# Reading a minibinder interface, edit by edit

The starting design is a 65-residue minibinder, a helix followed by strands, lying across a sheet and nearby loops of its target. That target is a surface-adhesin protein E-like domain-containing protein from a Betaproteobacteria bacterium. All structures and binding changes here come from computation, not experiment.

Target: MKHLMTTILCAFTAHAWAAWDVLTISADKQVVIYAETATLRREGDFVFTWVIYNRSTAAPDGSLSSKALNQYDCNQYQARSWEQSFFDAPMATGNRLPGRGRNVCEASDSLETGTQARCESPWLPVKRGTTGEDLLRALCVF

Starting binder: MKVPKEVIEEVVDRLAEAAGLDPADVFVFTDTNGDFVYYLPKAGLFLVYDPETGEADLVESEELQ

Backbone model:
Amino acid sequence: MKHLMTTILCAFTAHAWAAWDVLTISADKQVVIYAETATLRREGDFVFTWVIYNRSTAAPDGSLSSKALNQYDCNQYQARSWEQSFFDAPMATGNRLPGRGRNVCEASDSLETGTQARCESPWLPVKRGTTGEDLLRALCVF
Amino acid sequence: MKVPKEVIEEVVDRLAEAAGLDPADVFVFTDTNGDFVYYLPKAGLFLVYDPETGEADLVESEELQ
């Protein structure tokens, strides 16, 4: 029984170590928006993906980046976040900052998602001529 | 953003209290455009603050940019 088989299957068909693709940049160039498209999931009219918002200037809470699990509705042109984390350094690095809003975070099965809690936002409309439209259109081709 | 964190947090607390809401129930997230948004889930409203005028309002989602 010779083994000599599965070494080939570790071929690099994905860009997993690159992790983050730039999808769009805000009009004022203060926010660069990345997505983890390698793990993007499409379900009907919905796209689920991890997104990083990377800022050149700190947000009011002192964060320089945030990471969110977003859901995009490609039919109704709306989006929401299932959870977000805020960080004091670029690209979701450095210290995780405390959030605001103790009552909106619902615990998820933390072992399934790798998160301790989920903070679902409301559905927000994606308006024409916005950075959000550019992002939605880029994601909805998947 | 030019507005200091202390000013934003004070406005958020004051508006929540004026609306009869617990300030601890205001949460923040990044919207689709990458903008920082304050949300009151129990009211279903958003806090909009204009640092130029110092005015603040509670609005519905379709009134956001």

From the binder's helix, E9 and D13 form salt bridges with target R100. On its strands, F29 rests against target P122 and L124, F36 covers target A59 to D61 and F86, and T30 hydrogen-bonds to target S66 and Q84.

Each round edits the template, the best design so far. Residues belong to the binder unless marked as the target's.

## Round 1

Problem: T30 bonds to target S66 and Q84, T32 grazes target V126, F36 covers target F86, and L64's backbone bonds to target K127. What do T30->V, T32->I, F36->I and L64->E do?

Solution: Predicted affinity falls sharply. No reliable pose emerges, so no single edit can be blamed.

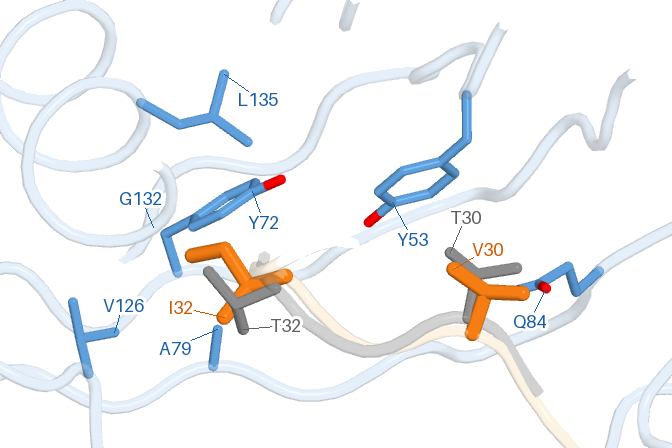
T32->I and T30->V near target Y53, Q84 and V126, with old side chains gray, new ones orange and target residues blue. The close-ups each come from a single predicted structure, whose polar contacts are dashed; a bond that most other predictions lack is treated as absent in the text.

## Round 2

Problem: F29 lies on target P122 and L124, N33 bonds to target T130, G34's backbone bonds to target R55, and P41 has no stable partner. How do F29->R, N33->L, G34->I and P41->R fare?

Solution: The variant is a far poorer predicted binder, with uncertain placement. Putting charge on a nonpolar patch and removing a hydrogen-bonding amide are plausible costs.

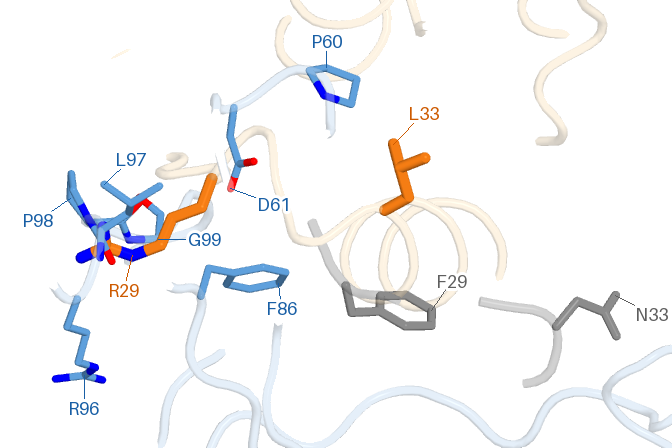
F29->R and N33->L, overlaid on the template's pose, with target P60, F86 and R96 to G99.

## Round 3

Problem: A24 brushes target G101, D25 makes no lasting contact, T32 grazes target V126, and Y39 meets target P122. What follows from A24->I, D25->N, T32->Q and Y39->I?

Solution: The modelled interaction gets much weaker. Without a dependable pose, the cause stays open.

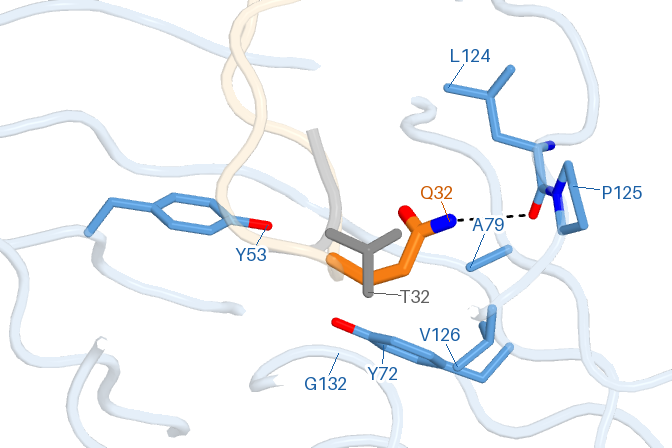
T32->Q among target Y72, A79 and V126.

## Round 4

Problem: P51 sits in a loop without a steady target partner. Does P51->D matter?

Solution: Predicted affinity rises greatly, and this becomes the template. D51 lies against target Q30 and forms a salt bridge with target R55, despite the like charge of target D28 nearby. Y49 gains target P60, while L64 loses its backbone bond. A polar side chain probably suits this polar patch, and removing proline may also free the loop.

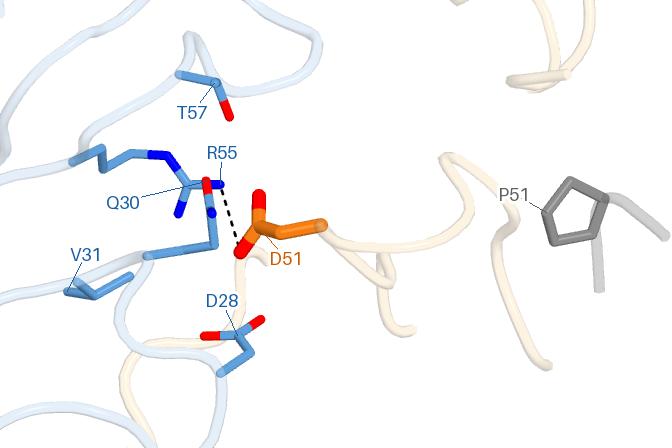
P51->D near target D28, Q30 and R55, with the old binder overlaid on the new pose.

## Round 5

Problem: A24 skims target G101, G34 skims target I33 and Y53, and Q65 skims target K127. What comes of A24->M, G34->M and Q65->T?

Solution: Together they are predicted to diminish binding greatly. M24 gains a backbone bond to target G101 and M34 presses on target I33 and Y53, but T30 and N33 each lose a hydrogen bond. Bulk at 34 may displace its neighbours.

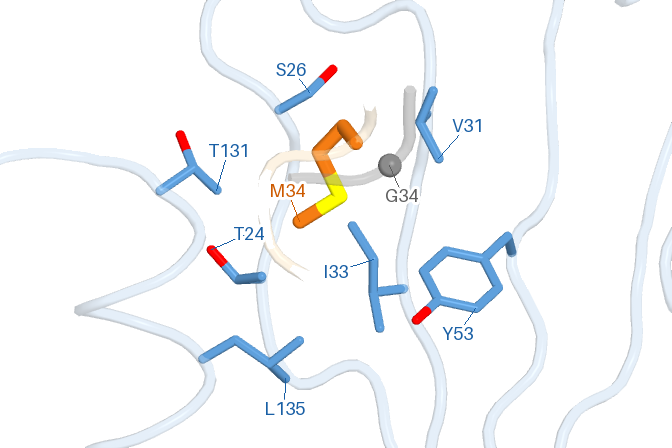
G34->M beside target I33, Y53 and T131.

## Round 6

Problem: P23 now only brushes target R100. What does P23->S change?

Solution: Predicted affinity holds about level, and the template stays. S23 merely brushes target G101, suggesting this side chain contributes little.

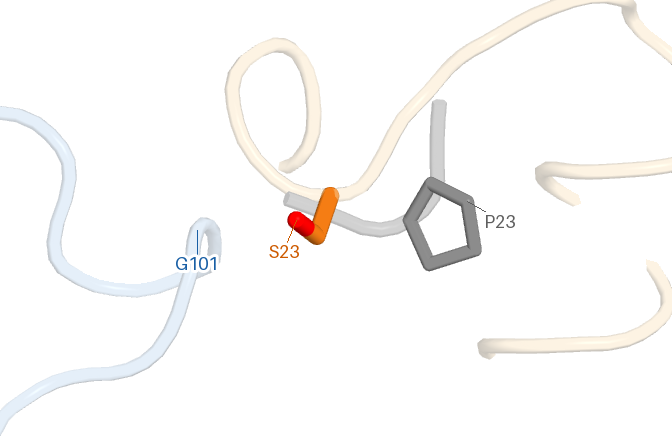
P23->S near target G101, with the old binder overlaid on the new pose.

## Round 7

Problem: F36 covers target P60, D61 and F86, Y39 meets target P122, S61 has no regular partner, and L64 grazes target L124. How do F36->D, Y39->W, S61->D and L64->F fare?

Solution: The result is a much poorer predicted binder that finds no convincing pose. An acid at 36, facing target F86 and acidic D61, is one suspect.

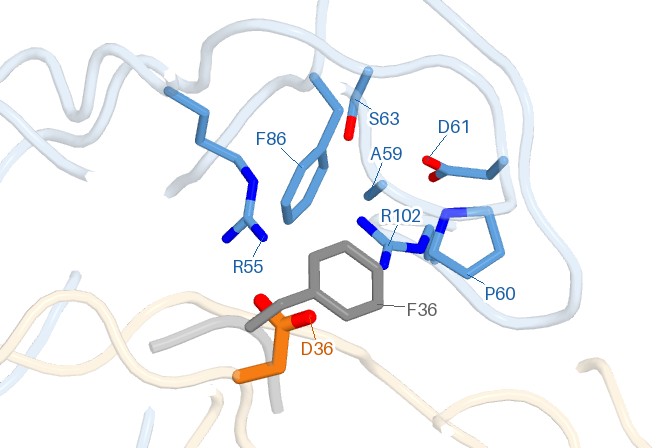
F36->D near target P60, D61 and F86.

## Round 8

Problem: D31 lightly touches target Y53, Y39 rests on target P122, and Y49 on target P60. What happens with D31->L, Y39->I and Y49->F?

Solution: Predicted affinity falls steeply, and the pose is unresolved. Y39->I also appears in round 3, hinting that the ring matters, though neither round isolates it.

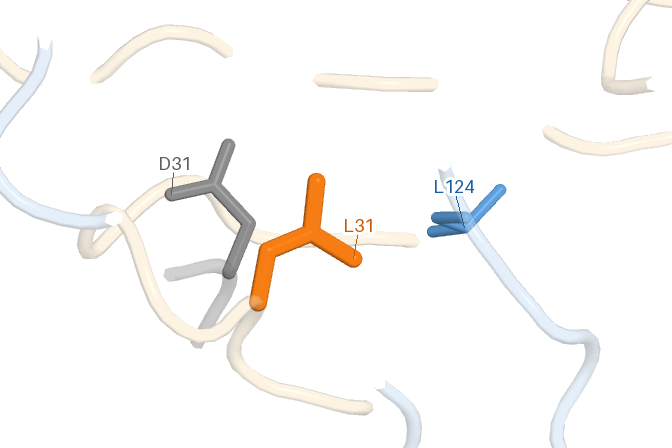
D31->L with target L124.

## Round 9

Problem: D13 pairs with target R100, E52 sits against like-charged target D28, and E63 grazes target K127. What do D13->F, E52->D and E63->N bring?

Solution: The modelled interaction becomes far weaker. F13 has no steady partner, D52 keeps the repulsion, N63 still only grazes, and T30 loses a bond to target Q84. The missing salt bridge probably contributes.

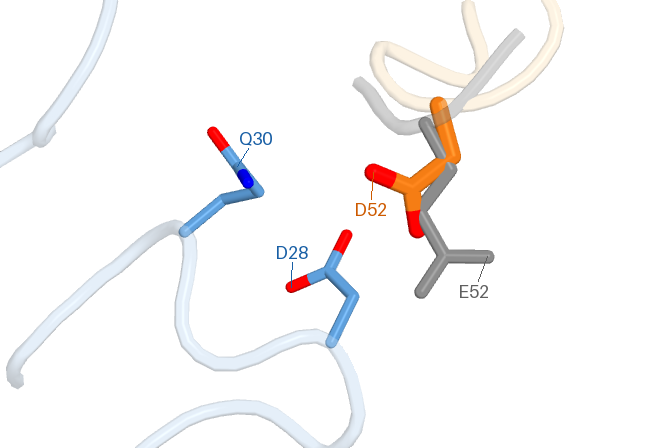
E52->D beside target D28 and Q30.

## Round 10

Problem: I8 now lacks steady contact, F27 lies on target V104 and E120, V28 on target F86, and E52 on target D28. What about I8->V, F27->Y, V28->M and E52->A?

Solution: The set is predicted to boost binding and is carried forward. V8 meets target P60, Y27 makes only glancing contact, and M28 reaches across target D61, F86, G99 and R100. A52 stays against target D28 without the charge. Longer reach and less repulsion could both help.

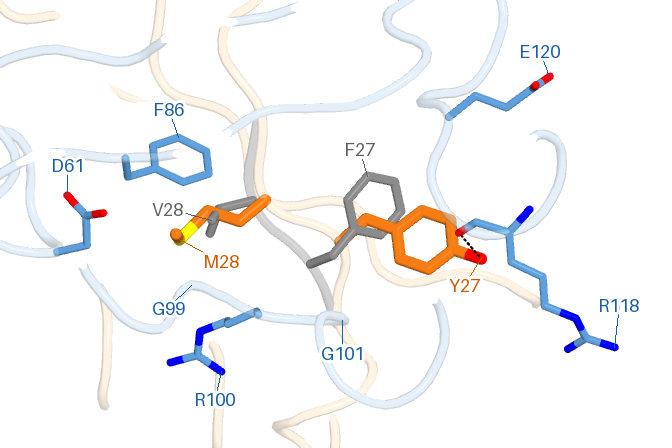
F27->Y and V28->M near target F86, R100 and E120.

## Round 11

Problem: D22 has no stable partner, F36 spans target R55, A59 to D61 and F86, and F46 lies on target P122 and L124. How do D22->E, F36->L and F46->A fare?

Solution: This is a better predicted binder and the new template. L36 keeps only target F86, while E22 and A46 have no steady contacts. Y27 settles on target G101 and V104, and E9 on target D61. Smaller side chains may let the binder reseat, but the contacts give no clear explanation.

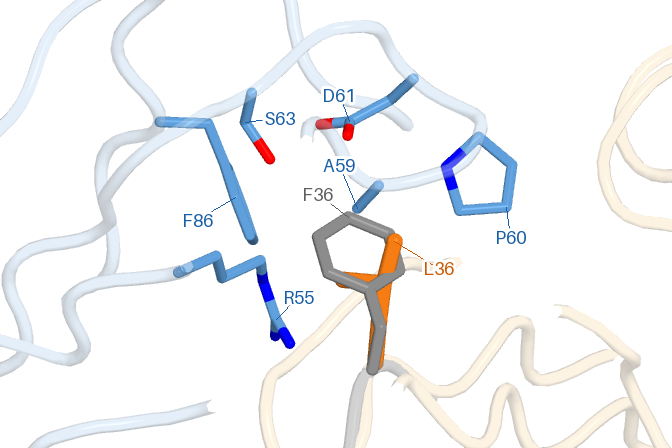
F36->L near target R55, P60 and F86.

## Round 12

Problem: Y27 lies on target G101, R102 and V104, N33 bonds to target T130 and G132, and D51 pairs with target R55. What follows from Y27->D, N33->S and D51->Y?

Solution: Predicted affinity falls a long way. D27 bonds to target R102's backbone, S33 keeps only the bond to target G132, and Y51 hydrogen-bonds to target R55. The new bonds may not repay the lost ring packing and polar contacts.

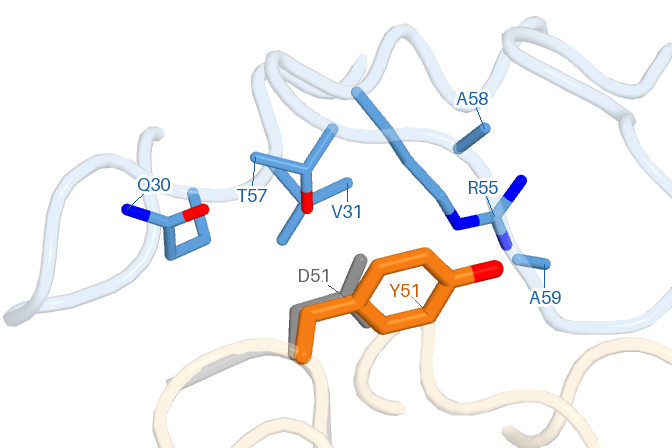
D51->Y near target Q30, R55 and A59.

## Round 13

Problem: G34 bonds through its backbone to target R55. What does G34->L do alone?

Solution: It is predicted to diminish binding severely. L34 contacts target I33, Y53 and T131, but its backbone bond goes, as do T30's bond to target S66 and N33's to target T130. As rounds 2 and 5 also suggest, bulk here probably disrupts a close fit.

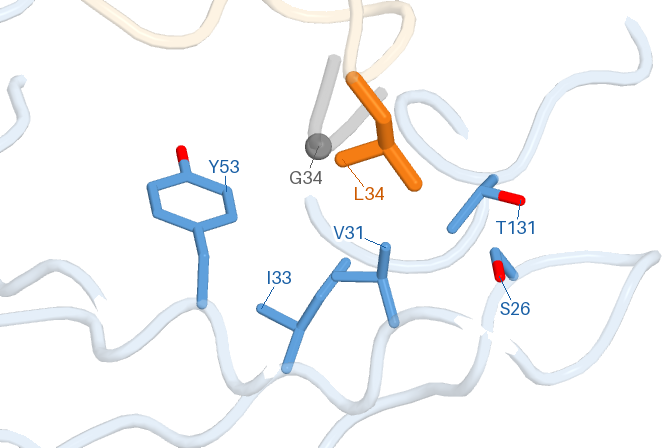
G34->L against target I33, Y53 and T131.

## Round 14

Problem: T30 lies on target Y53, bonding to target S66 by its side chain and target Q84 by its backbone. What about T30->V alone?

Solution: The modelled interaction is essentially unchanged, so T30 stays. Similarly shaped V30 keeps the backbone bond and adds target F86, perhaps offsetting the lost hydroxyl. This edit alone seems unlikely to explain round 1.

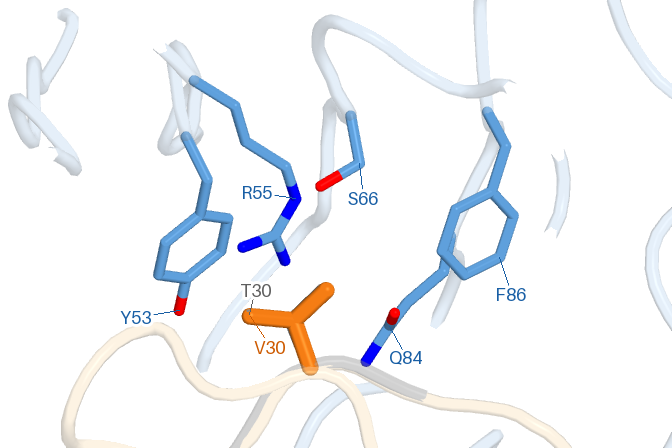
T30->V among target Y53, S66, Q84 and F86.

## Round 15

Problem: K5 and Y38 flank target P60 and bond to the nearby target backbone, Y27 lies on target V104, and L36 on target F86. How do K5->L, Y27->M, L36->K and Y38->I fare?

Solution: They yield a far poorer predicted binder with no trustworthy pose. Charge at 36, as in round 7, may hurt, as may losing aromatic rings.

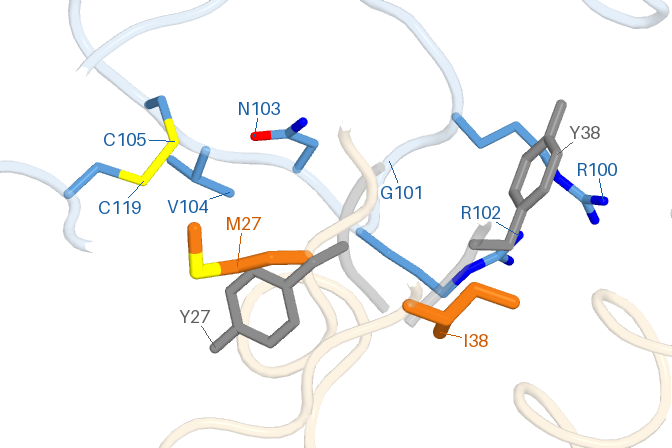
Y27->M and Y38->I with target R100 to V104.

## Round 16

Problem: D51 touches target Q30 and V31 and pairs with target R55. What does D51->H change?

Solution: Predicted affinity barely moves, and D51 stays. H51 keeps the packing and trades the salt bridge for a hydrogen bond to target D28. Polar contact with this patch seems to matter more than negative charge.

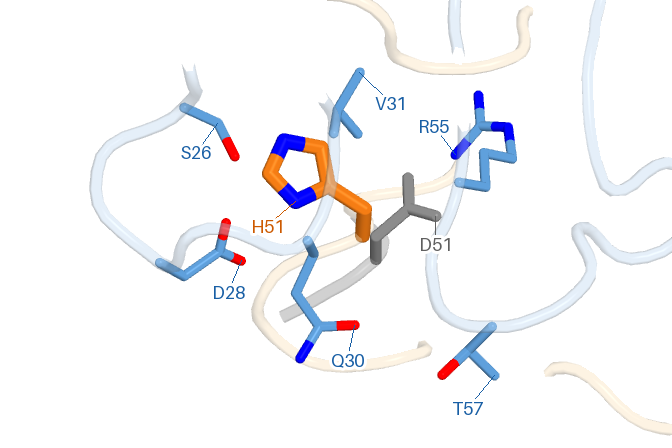
H51, from D51->H, near target D28, Q30 and R55.

## Round 17

Problem: E9 lies against target P60 and D61 and pairs with target R100. What happens with E9->M?

Solution: The modelled interaction gets markedly weaker. M9 touches the same residues but cannot form a salt bridge, and T30 loses its bonds to target S66 and Q84. The charge pair probably helps hold the whole binder in register.

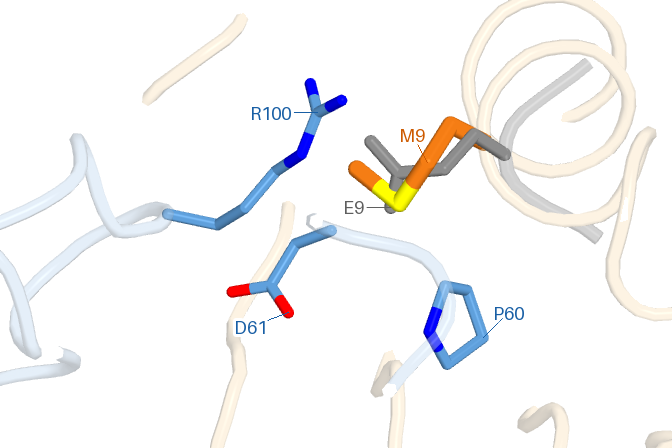
E9->M beside target P60, D61 and R100.

## Round 18

Problem: V12, A24 and L64 skim target R100, G101 and L124 respectively, while Q65 rests on target P125 and K127. What comes of V12->N, A24->L, L64->V and Q65->M?

Solution: Predicted affinity falls heavily, leaving no credible pose. These mostly light contacts do not explain it, though asparagine might destabilise the binder's helix.

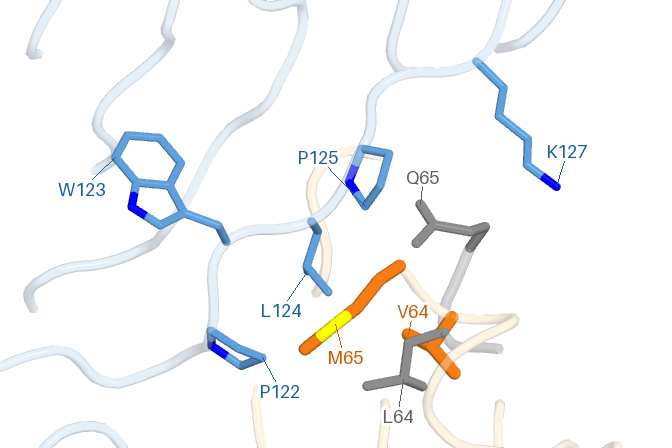
Q65->M and L64->V, overlaid on the template's pose, near target L124, P125 and K127.

## Round 19

Problem: V26 shares a backbone bond with target G101, F29 covers target E120 to P122 and L124, and T32 touches target V126. How do V26->K, F29->Y and T32->M fare?

Solution: The combination is predicted to diminish binding strongly. M32 reaches into a nonpolar pocket by target L135, but K26 sits near like-charged target R100, Y29 keeps only target L124, and N33 loses target T130. Repulsion and lost packing may outweigh the filled pocket.

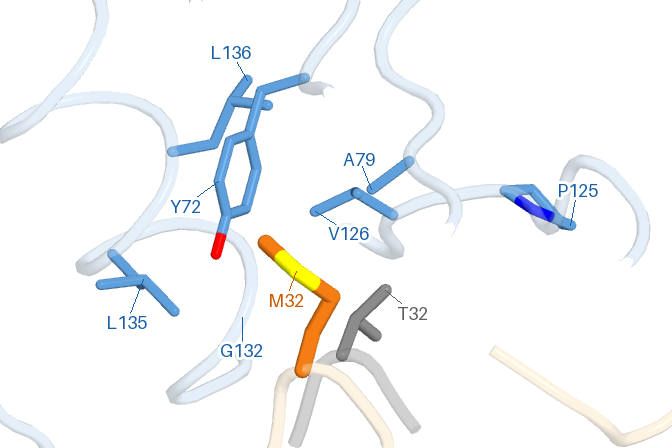
T32->M among target Y72, V126, L135 and L136.

## What this target wants

The best design is round 11's, a far better predicted binder than the start, with a confidently modelled interface. It carries P51->D, I8->V, F27->Y, V28->M, E52->A, D22->E, F36->L and F46->A.

Final binder: MKVPKEVVEEVVDRLAEAAGLEPADVYMFTDTNGDLVYYLPKAGLALVYDDATGEADLVESEELQ

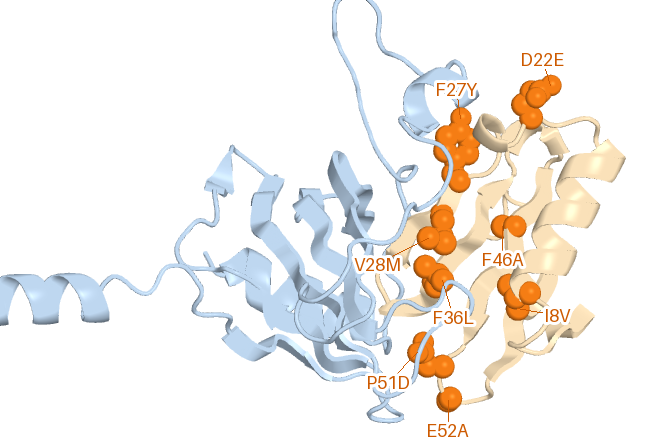
The final complex, with the target pale blue, the binder pale orange and changed side chains as orange spheres.

The predictions favor an acid at binder position 9 facing target R100, glycine at 34, and aspartate or histidine at 51 beside target Q30. Threonine and valine both suit position 30.

With less certainty, since these edits come in groups, they favor an acid at 13, asparagine at 33, aromatic rings at 27, 29, 38 and 39, methionine at 28 and leucine at 36 against target F86, and a small neutral residue at 52 beside target D28.

They most clearly disfavor bulk at 34 and losing the charge at 9. Charge at 36, a positive residue near target R100 and larger side chains at 32 also look risky. Extra contacts bring no predicted gain in these rounds when they come at the cost of the hydrogen bonds around position 33.